# Minibinder design against a BppU N-terminal domain-containing protein

The target was a BppU N-terminal domain-containing protein from Pseudomonadota.

Target sequence: MAVTVKSAENFSIDQGADFSRTLTVTTDGTTAYDISGLTLQAQMRKSYASTAATTFTCTIVSGTAGTYKLELTDVVTAALDGDTRYVYDVELILADSTIEKVHHGIITVNAEATKI

Starting binder sequence: SLEMLRQQLRVLQQMVEEIRREIAAGGPGKKQKKRRKSLQDTQENIRYVQRQIREEEERERQQ

Structure prediction before any mutation:
Amino acid sequence: MAVTVKSAENFSIDQGADFSRTLTVTTDGTTAYDISGLTLQAQMRKSYASTAATTFTCTIVSGTAGTYKLELTDVVTAALDGDTRYVYDVELILADSTIEKVHHGIITVNAEATKI
Amino acid sequence: SLEMLRQQLRVLQQMVEEIRREIAAGGPGKKQKKRRKSLQDTQENIRYVQRQIREEEERERQQ
């Protein structure tokens, strides 16, 4: 059983602000894939070869609808480098333990003027 | 998979062009320095993904 990964999702994170983004796992871009009871894992890095990574909190919103959230707290986003691009991907661990890459893309981190 | 790697390559190539446009548009020197570093990192990521594509193509050819 395989989920086709066709979805590149680019987005921005504001340094120092809470971040939350809802994404949907599909088989073909429109048909939801049931992710109930499965595990999602996601990290962002400046380069694929870098050992430095930031780990997202992944939470299922509706398993049958294939929806989940990627989240970072404001403390975590404050530690990111502003005005910098990161690569990320999201892995779905299937019931048979195989790993599907369901989303990937580029994250732009916007620097904030307010630094308290 | 080759499909995932090729999609990653396309996204990275599009980002290179976006960063180049940001650099050409100008701005504060501190931001320009970060943009140039980010461009360099993105280009390194392209080379990494291109290597992964070549290795995967060789693996599939041997099947």

All structures and outcomes below are computed predictions, not laboratory measurements.

## 1. Val11Tyr and Glu18Asp

With Val11Tyr and Glu18Asp in helix 1, the binder was predicted to be far looser than the starting sequence, and both were dropped. Val11 had rested on target Ile106, and Glu18 had formed a salt bridge with target Arg85. The candidate could not be placed reliably, so excess bulk at 11 and shorter reach at 18 were only possible explanations.

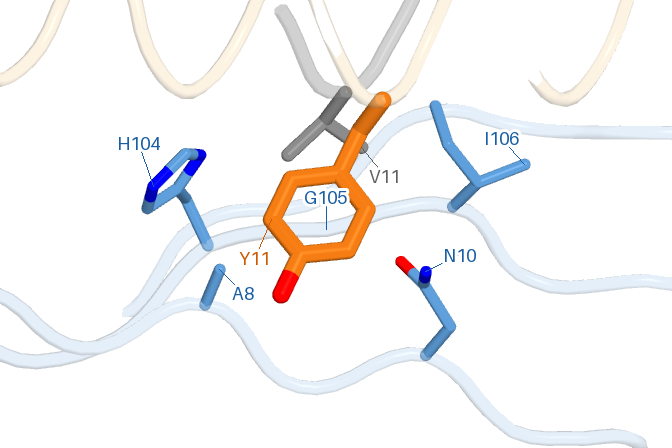
Val11Tyr near target Ala8, His104 and Ile106, with the old side chain gray, the new one orange and target residues blue. In every panel, a dashed line is a polar contact in that particular model; only those that persist from model to model count as bonds in the text.

## 2. Glu3Ser and Val11Thr

According to the structural model, Glu3Ser and Val11Thr decreased binding, and neither was kept. Position 3 had no consistent contact before or after, and Thr11 still met target Ile106. The losses lay elsewhere: binder Met4 left target Lys101, Gln7 lost its hydrogen bond to target His104, and Lys34 left target Asp83.

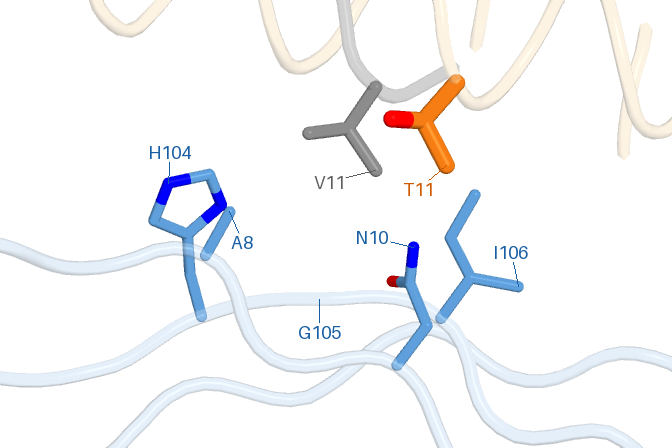
Val11Thr near target Ala8, His104 and Ile106.

## 3. Met4Phe and Gln7Ser

Met4Phe and Gln7Ser, when placed in the parent sequence, shifted predicted binding favorably, and this candidate became the parent. Phe4 kept methionine's contacts with target Lys101 and His104 and added target Lys6. Binder Ser7 preserved the hydrogen bond to His104, which binder Val11 now also touched. A flat ring beside a short polar side chain may have let helix 1 sit closer.

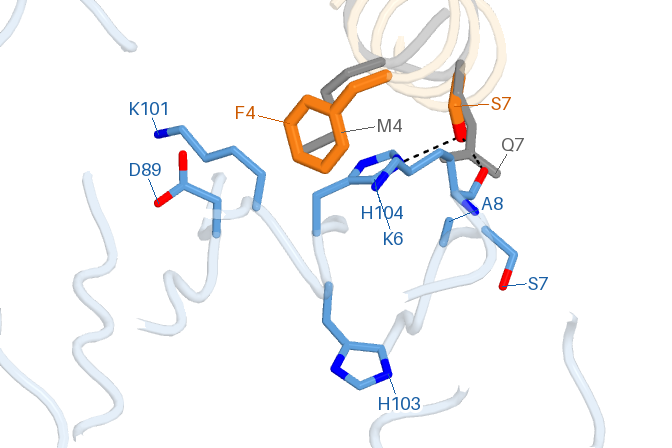
Met4Phe and Gln7Ser near target Lys6, Lys101 and His104.

## 4. Gln8Met and Glu22Arg

The candidate carrying Gln8Met and Glu22Arg likely bound far more loosely than the parent sequence and was discarded. Gln8 had lain against target His104, and Glu22 had paired with target Arg85. No dependable arrangement of the complex emerged. Replacing an acid with arginine opposite another arginine plausibly turned attraction into repulsion, though Met8 may also have contributed.

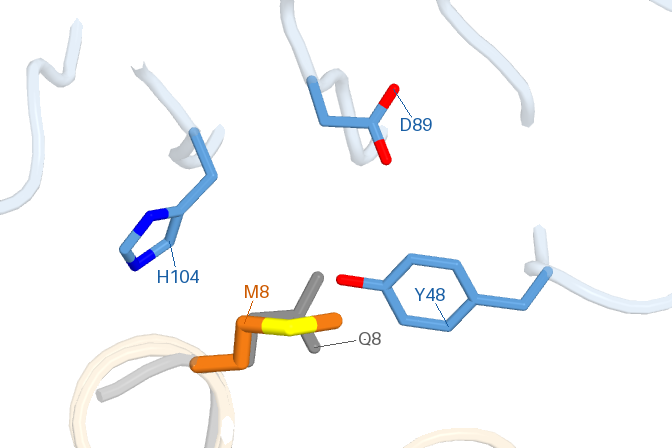
Gln8Met near target Tyr48, Asp89 and His104.

## 5. Glu22Lys and Tyr48His

In the structural model, binder mutations Glu22Lys and Tyr48His sharply decreased binding, so the parent stood. Lys22 put a positive charge beside target Arg85 in place of a salt bridge, the likelier source of harm, since binder His48 still contacted target Tyr48. In helix 2, Ser38 and Asn45 lost hydrogen bonds to the backbone of target Arg85 and Lys46, respectively.

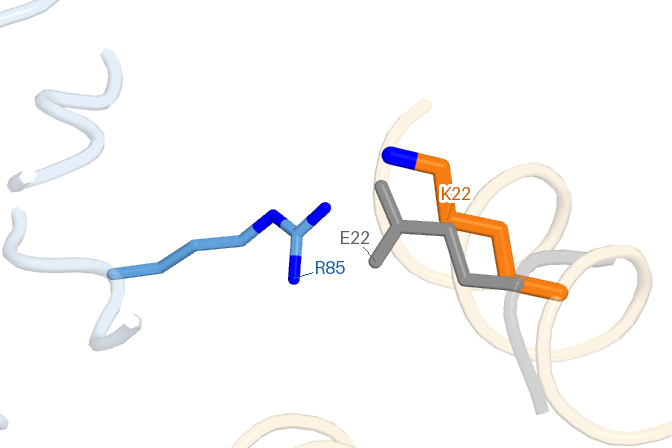
Glu22Lys near target Arg85.

## 6. Val11Leu and Val49Leu

Introducing Val11Leu and Val49Leu shifted predicted binding very unfavorably, and both were set aside. Leu11 exchanged valine's contacts with target His104 and Ile106 for target Ala8, suggesting that a longer side chain did not fit the same space. Leu49 stayed on target Tyr48. Binder Lys31 gained a salt bridge with target Asp83, while Lys34 lost its hydrogen bond to the backbone of target Gly82.

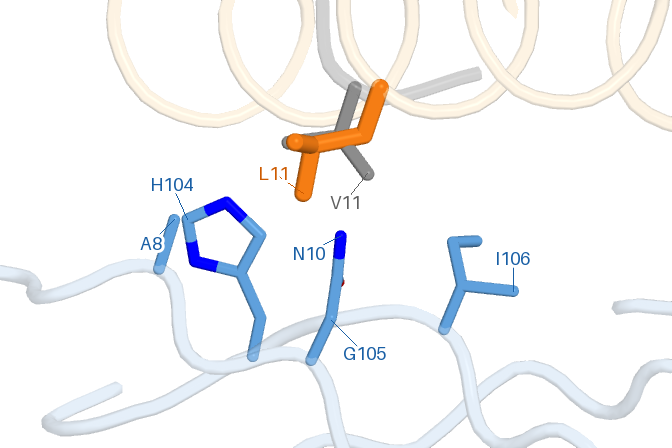
Val11Leu near target Ala8, His104 and Ile106.

## 7. Glu18Tyr and Asp41Lys

Glu18Tyr with Asp41Lys gave a binder predicted to be much looser, leaving the parent unchanged. Tyr18 lay against target Arg85 but could not replace the salt bridge. Asp41 had only grazed target Lys46, and Lys41 grazed it and target Ser47. Both mutations removed negative charge near basic residues, a likely cost, and binder Ser38 and Asn45 lost their hydrogen bonds to the backbone of Arg85 and Lys46.

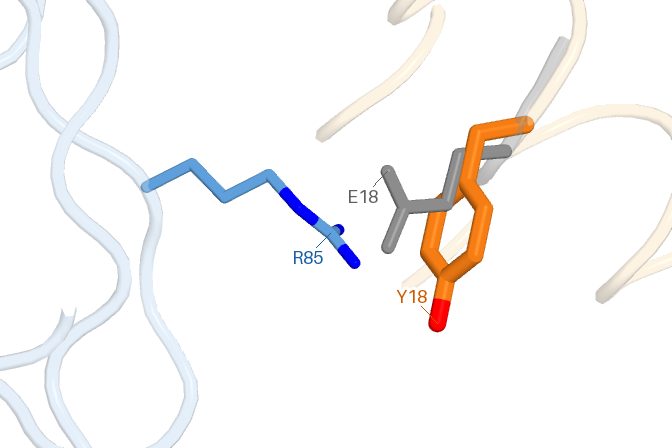
Glu18Tyr near target Arg85.

## 8. Met15Glu and Ser38Gly

According to the model, Met15Glu and Ser38Gly left binding about the same, and the parent was retained. Glu15 kept methionine's contacts with target Arg85 and Ile106 and added a salt bridge to Arg85. Gly38 lost serine's hydrogen bond to the backbone of Arg85, so gain and loss may have canceled. Binder Phe4 also traded target Lys6 for Val102 and His103.

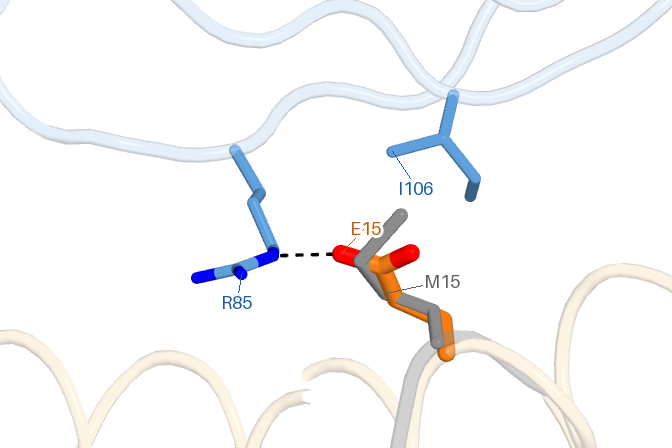
Met15Glu near target Arg85 and Ile106.

## 9. Gln8Ile and Ile19Lys

Placed in the parent sequence, Gln8Ile and Ile19Lys greatly weakened predicted binding and were not carried forward. Gln8 had touched target His104, and Ile19 target Arg85, but the candidate's position on the target was too uncertain to assign contacts. Lys19 may have been repelled by Arg85, and Ile8 put a branched, nonpolar group where an amide had been.

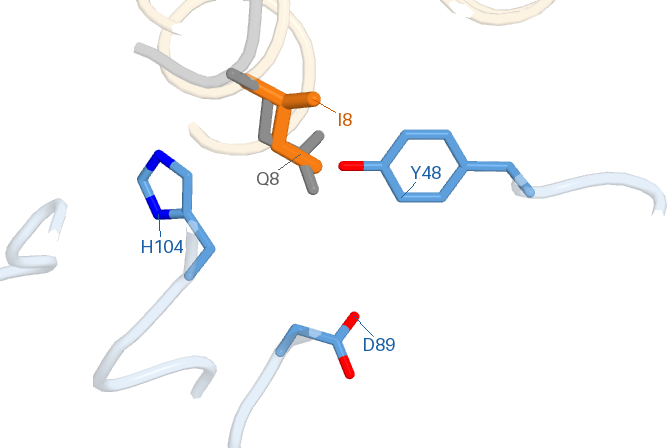
Gln8Ile near target Tyr48, Asp89 and His104.

## 10. Phe4Tyr and Ser7Ala

With Phe4Tyr and Ser7Ala, the binder was expected to be looser than the parent sequence, which stayed in place. Tyr4 reproduced phenylalanine's contacts with target Lys6, Lys101 and His104. Ala7, lacking a hydroxyl, lost the hydrogen bond to His104 and only brushed it, and binder Val11 lost touch with His104 too. This pointed to position 7 without isolating it.

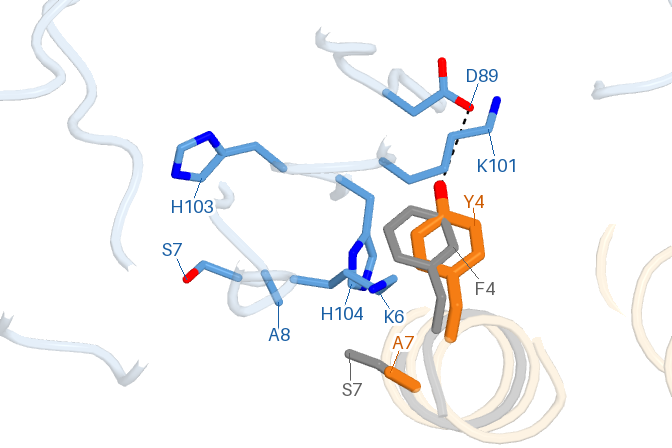
Phe4Tyr and Ser7Ala near target Lys6, Lys101 and His104.

## 11. Phe4Glu and Asn45Tyr

The model indicated that Phe4Glu and Asn45Tyr strongly decreased binding, and both were dropped. Phe4 had lain among target Lys6, Lys101 and His104, while Asn45 had hydrogen-bonded to the backbone of target Lys46 and Tyr48. No reliable complex was obtained, perhaps because the mutations disturbed an anchor on each helix at once.

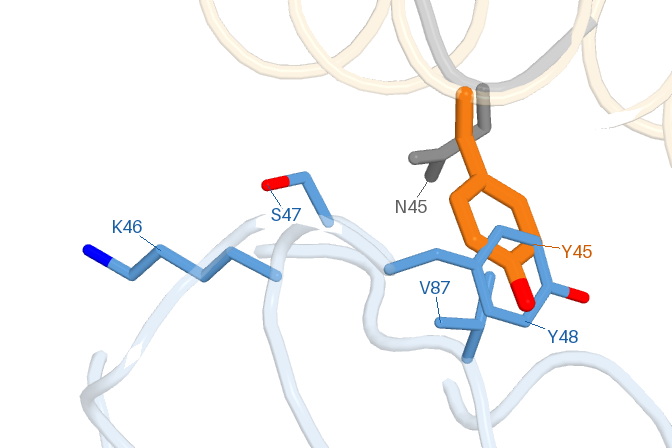
Asn45Tyr, laid onto the earlier design's pose, near target Lys46, Ser47 and Tyr48.

## 12. Val11Ser and Ile19Leu

Val11Ser and Ile19Leu moved predicted binding in a favorable direction and entered the parent sequence. Where valine had pressed on target His104 and Ile106, Ser11 only skimmed them and target Ala8. Leu19 kept the contact with target Arg85. Binder Arg10 gained a hydrogen bond to the backbone of target Lys6, and Phe4 exchanged Lys6 for target His103. Less bulk at 11 may have let the helix settle, although leucine's greater helix propensity could also have helped.

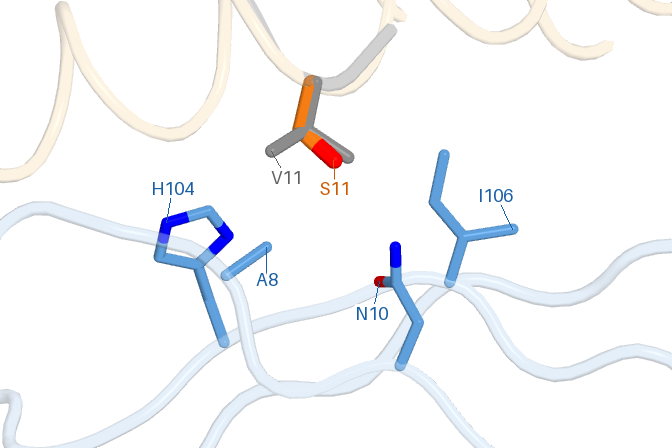
Val11Ser near target Ala8, His104 and Ile106.

## 13. Met15Tyr and Asn45Trp

The Met15Tyr and Asn45Trp candidate likely bound far more loosely than its parent and was discarded. Tyr15 still met target Arg85 and Ile106. Trp45 spread across target Arg45, Ser47, Tyr48 and Val87 but gave up asparagine's hydrogen bonds to the backbone. Binder Ser7, Gln8 and Ser38 also lost hydrogen bonds, to target Lys6, Tyr48 and Arg85 respectively, suggesting that the added bulk displaced the helices.

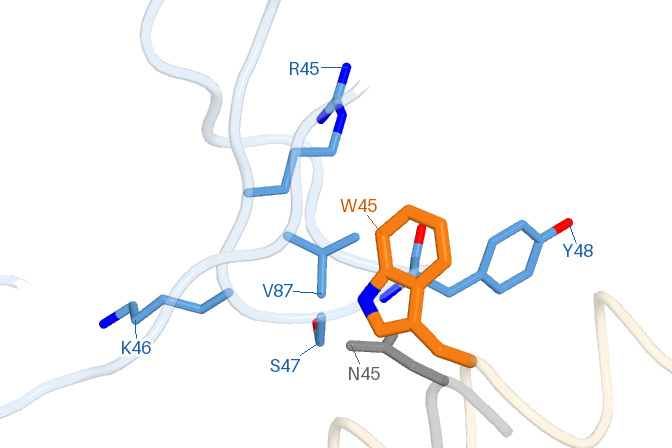
Asn45Trp near target Arg45, Ser47, Tyr48 and Val87.

## 14. Phe4Ile and Glu18Tyr

According to the structural model, Phe4Ile and Glu18Tyr greatly decreased binding, and neither was kept. Ile4 touched only target Val5, leaving the Lys101, His103 and His104 surface that the ring had covered. Tyr18 again replaced the salt bridge to target Arg85 with simple contact. Binder Gln8 and Arg10 lost hydrogen bonds as well, and either mutation could have driven the decline.

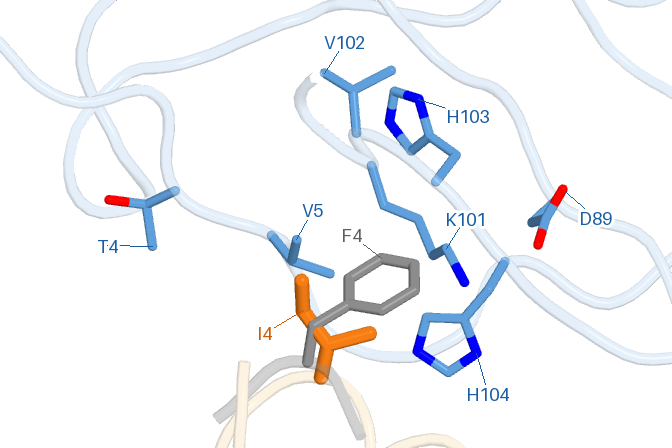
Phe4Ile near target Val5, Lys101, His103 and His104.

## 15. Glu3Lys and Ser7Thr

Glu3Lys and Ser7Thr, added to the parent sequence, shifted predicted binding very unfavorably and were set aside. In this parent, Glu3 formed a salt bridge with target Lys6, whereas Lys3 made no lasting contact. Binder Ser7 had hydrogen-bonded to target His104 and the backbone of Lys6, but Thr7 merely grazed His104. Charge reversal and an extra methyl group in a snug site were both plausible causes.

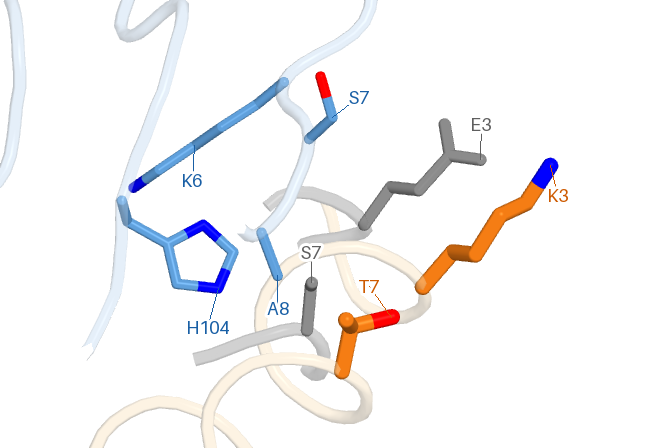
Ser7Thr and Glu3Lys near target Lys6 and His104.

## 16. Glu18Leu and Asn45Thr

With Glu18Leu and Asn45Thr, the binder was predicted to be much looser, so the parent remained. Leu18 lost the salt bridge and had no consistent contact. Thr45 still touched target Tyr48 but made none of asparagine's hydrogen bonds, suggesting that polarity alone was insufficient. Binder Ser7 and Arg10 also lost their hydrogen bonds to the backbone of target Lys6.

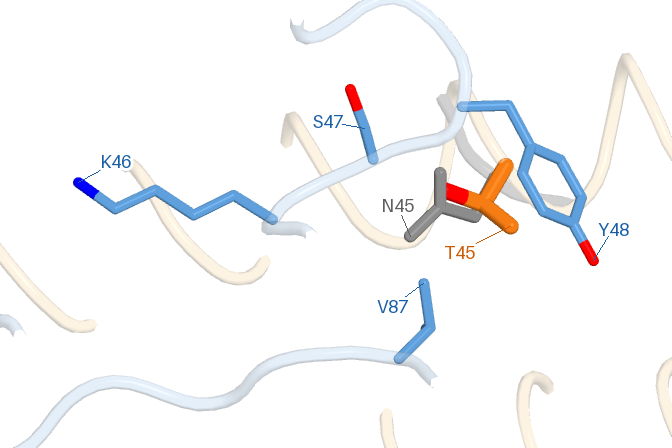
Asn45Thr near target Lys46, Ser47 and Tyr48.

## 17. Leu12Phe and Asn45Asp

In the model, Leu12Phe and Asn45Asp sharply decreased binding, and both were dropped. Phe12 pressed against target Tyr48, Val87 and Ile106, which leucine had only brushed. Asp45 kept a hydrogen bond to the backbone of target Tyr48 and gained a salt bridge with target Arg85, but lost the bond to target Lys46. Binder Val49 left target Tyr48. The contacts did not readily explain so large a drop.

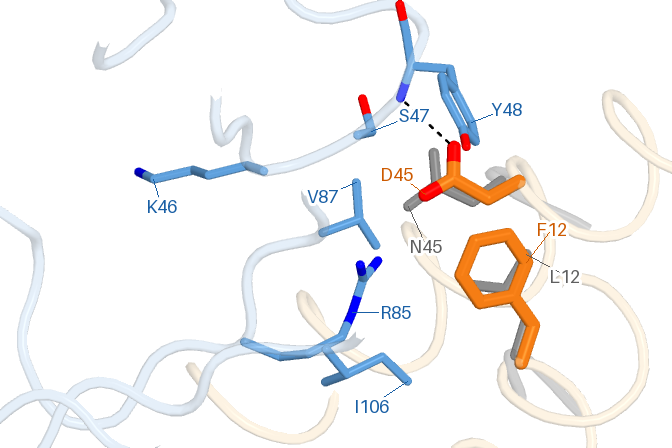
Asn45Asp and Leu12Phe near target Lys46, Tyr48, Arg85, Val87 and Ile106.

## 18. Met15Leu and Lys31Leu

Met15Leu and Lys31Leu, when placed in the parent sequence, shifted predicted binding favorably and were kept. Leu15 contacted target Arg85 and Ile106 as methionine had, and Leu31 in helix 2 lay against target Asp83 as lysine had. These unchanged contacts did not explain the gain, though less flexible, helix-favoring side chains may have helped.

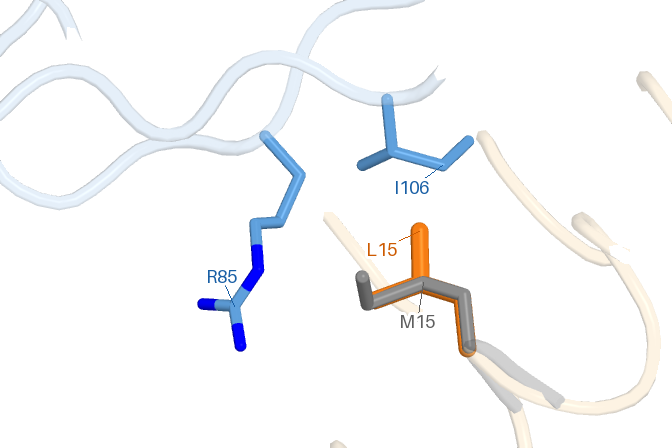
Met15Leu near target Arg85 and Ile106.

## The final design and what the target favors

Candidate 18 was the best overall, carrying Met4Phe, Gln7Ser, Val11Ser, Met15Leu, Ile19Leu and Lys31Leu. It was predicted to bind far better than the starting binder, with a confidently modelled interface.

Final sequence: SLEFLRSQLRSLQQLVEELRREIAAGGPGKLQKKRRKSLQDTQENIRYVQRQIREEEERERQQ

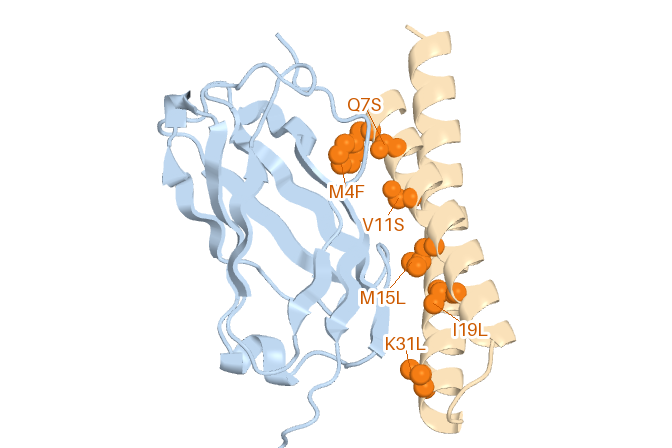
The final complex, with the target pale blue, the binder pale orange and side chains that differ from the start as orange spheres.

Mutations came in pairs, so individual preferences were inferences. Around target Lys6, Lys101 and His104, the predictions favored phenylalanine at binder position 4, a small hydrogen-bonding serine at 7, glutamine at 8 and little bulk at 11. Glu3 and Arg10 added polar contacts with Lys6.

Around target Arg85, they favored glutamates at binder positions 18 and 22 for salt bridges, and medium-sized nonpolar leucines at 15 and 19. On helix 2, they favored keeping Asn45, whose amide bonded to the backbone of target Lys46 and Tyr48 and whose every replacement belonged to a far weaker candidate. Binder Ser38 bonded to the backbone of Arg85, Leu31 and Lys34 lay against target Asp83, and binder Tyr48 and Val49 met target Tyr48.

The predictions disfavored positive charge at binder positions 19 and 22, replacing Glu18, larger side chains at 11, and added rings at 12, 15 or 45, even where these brought more contact with the target.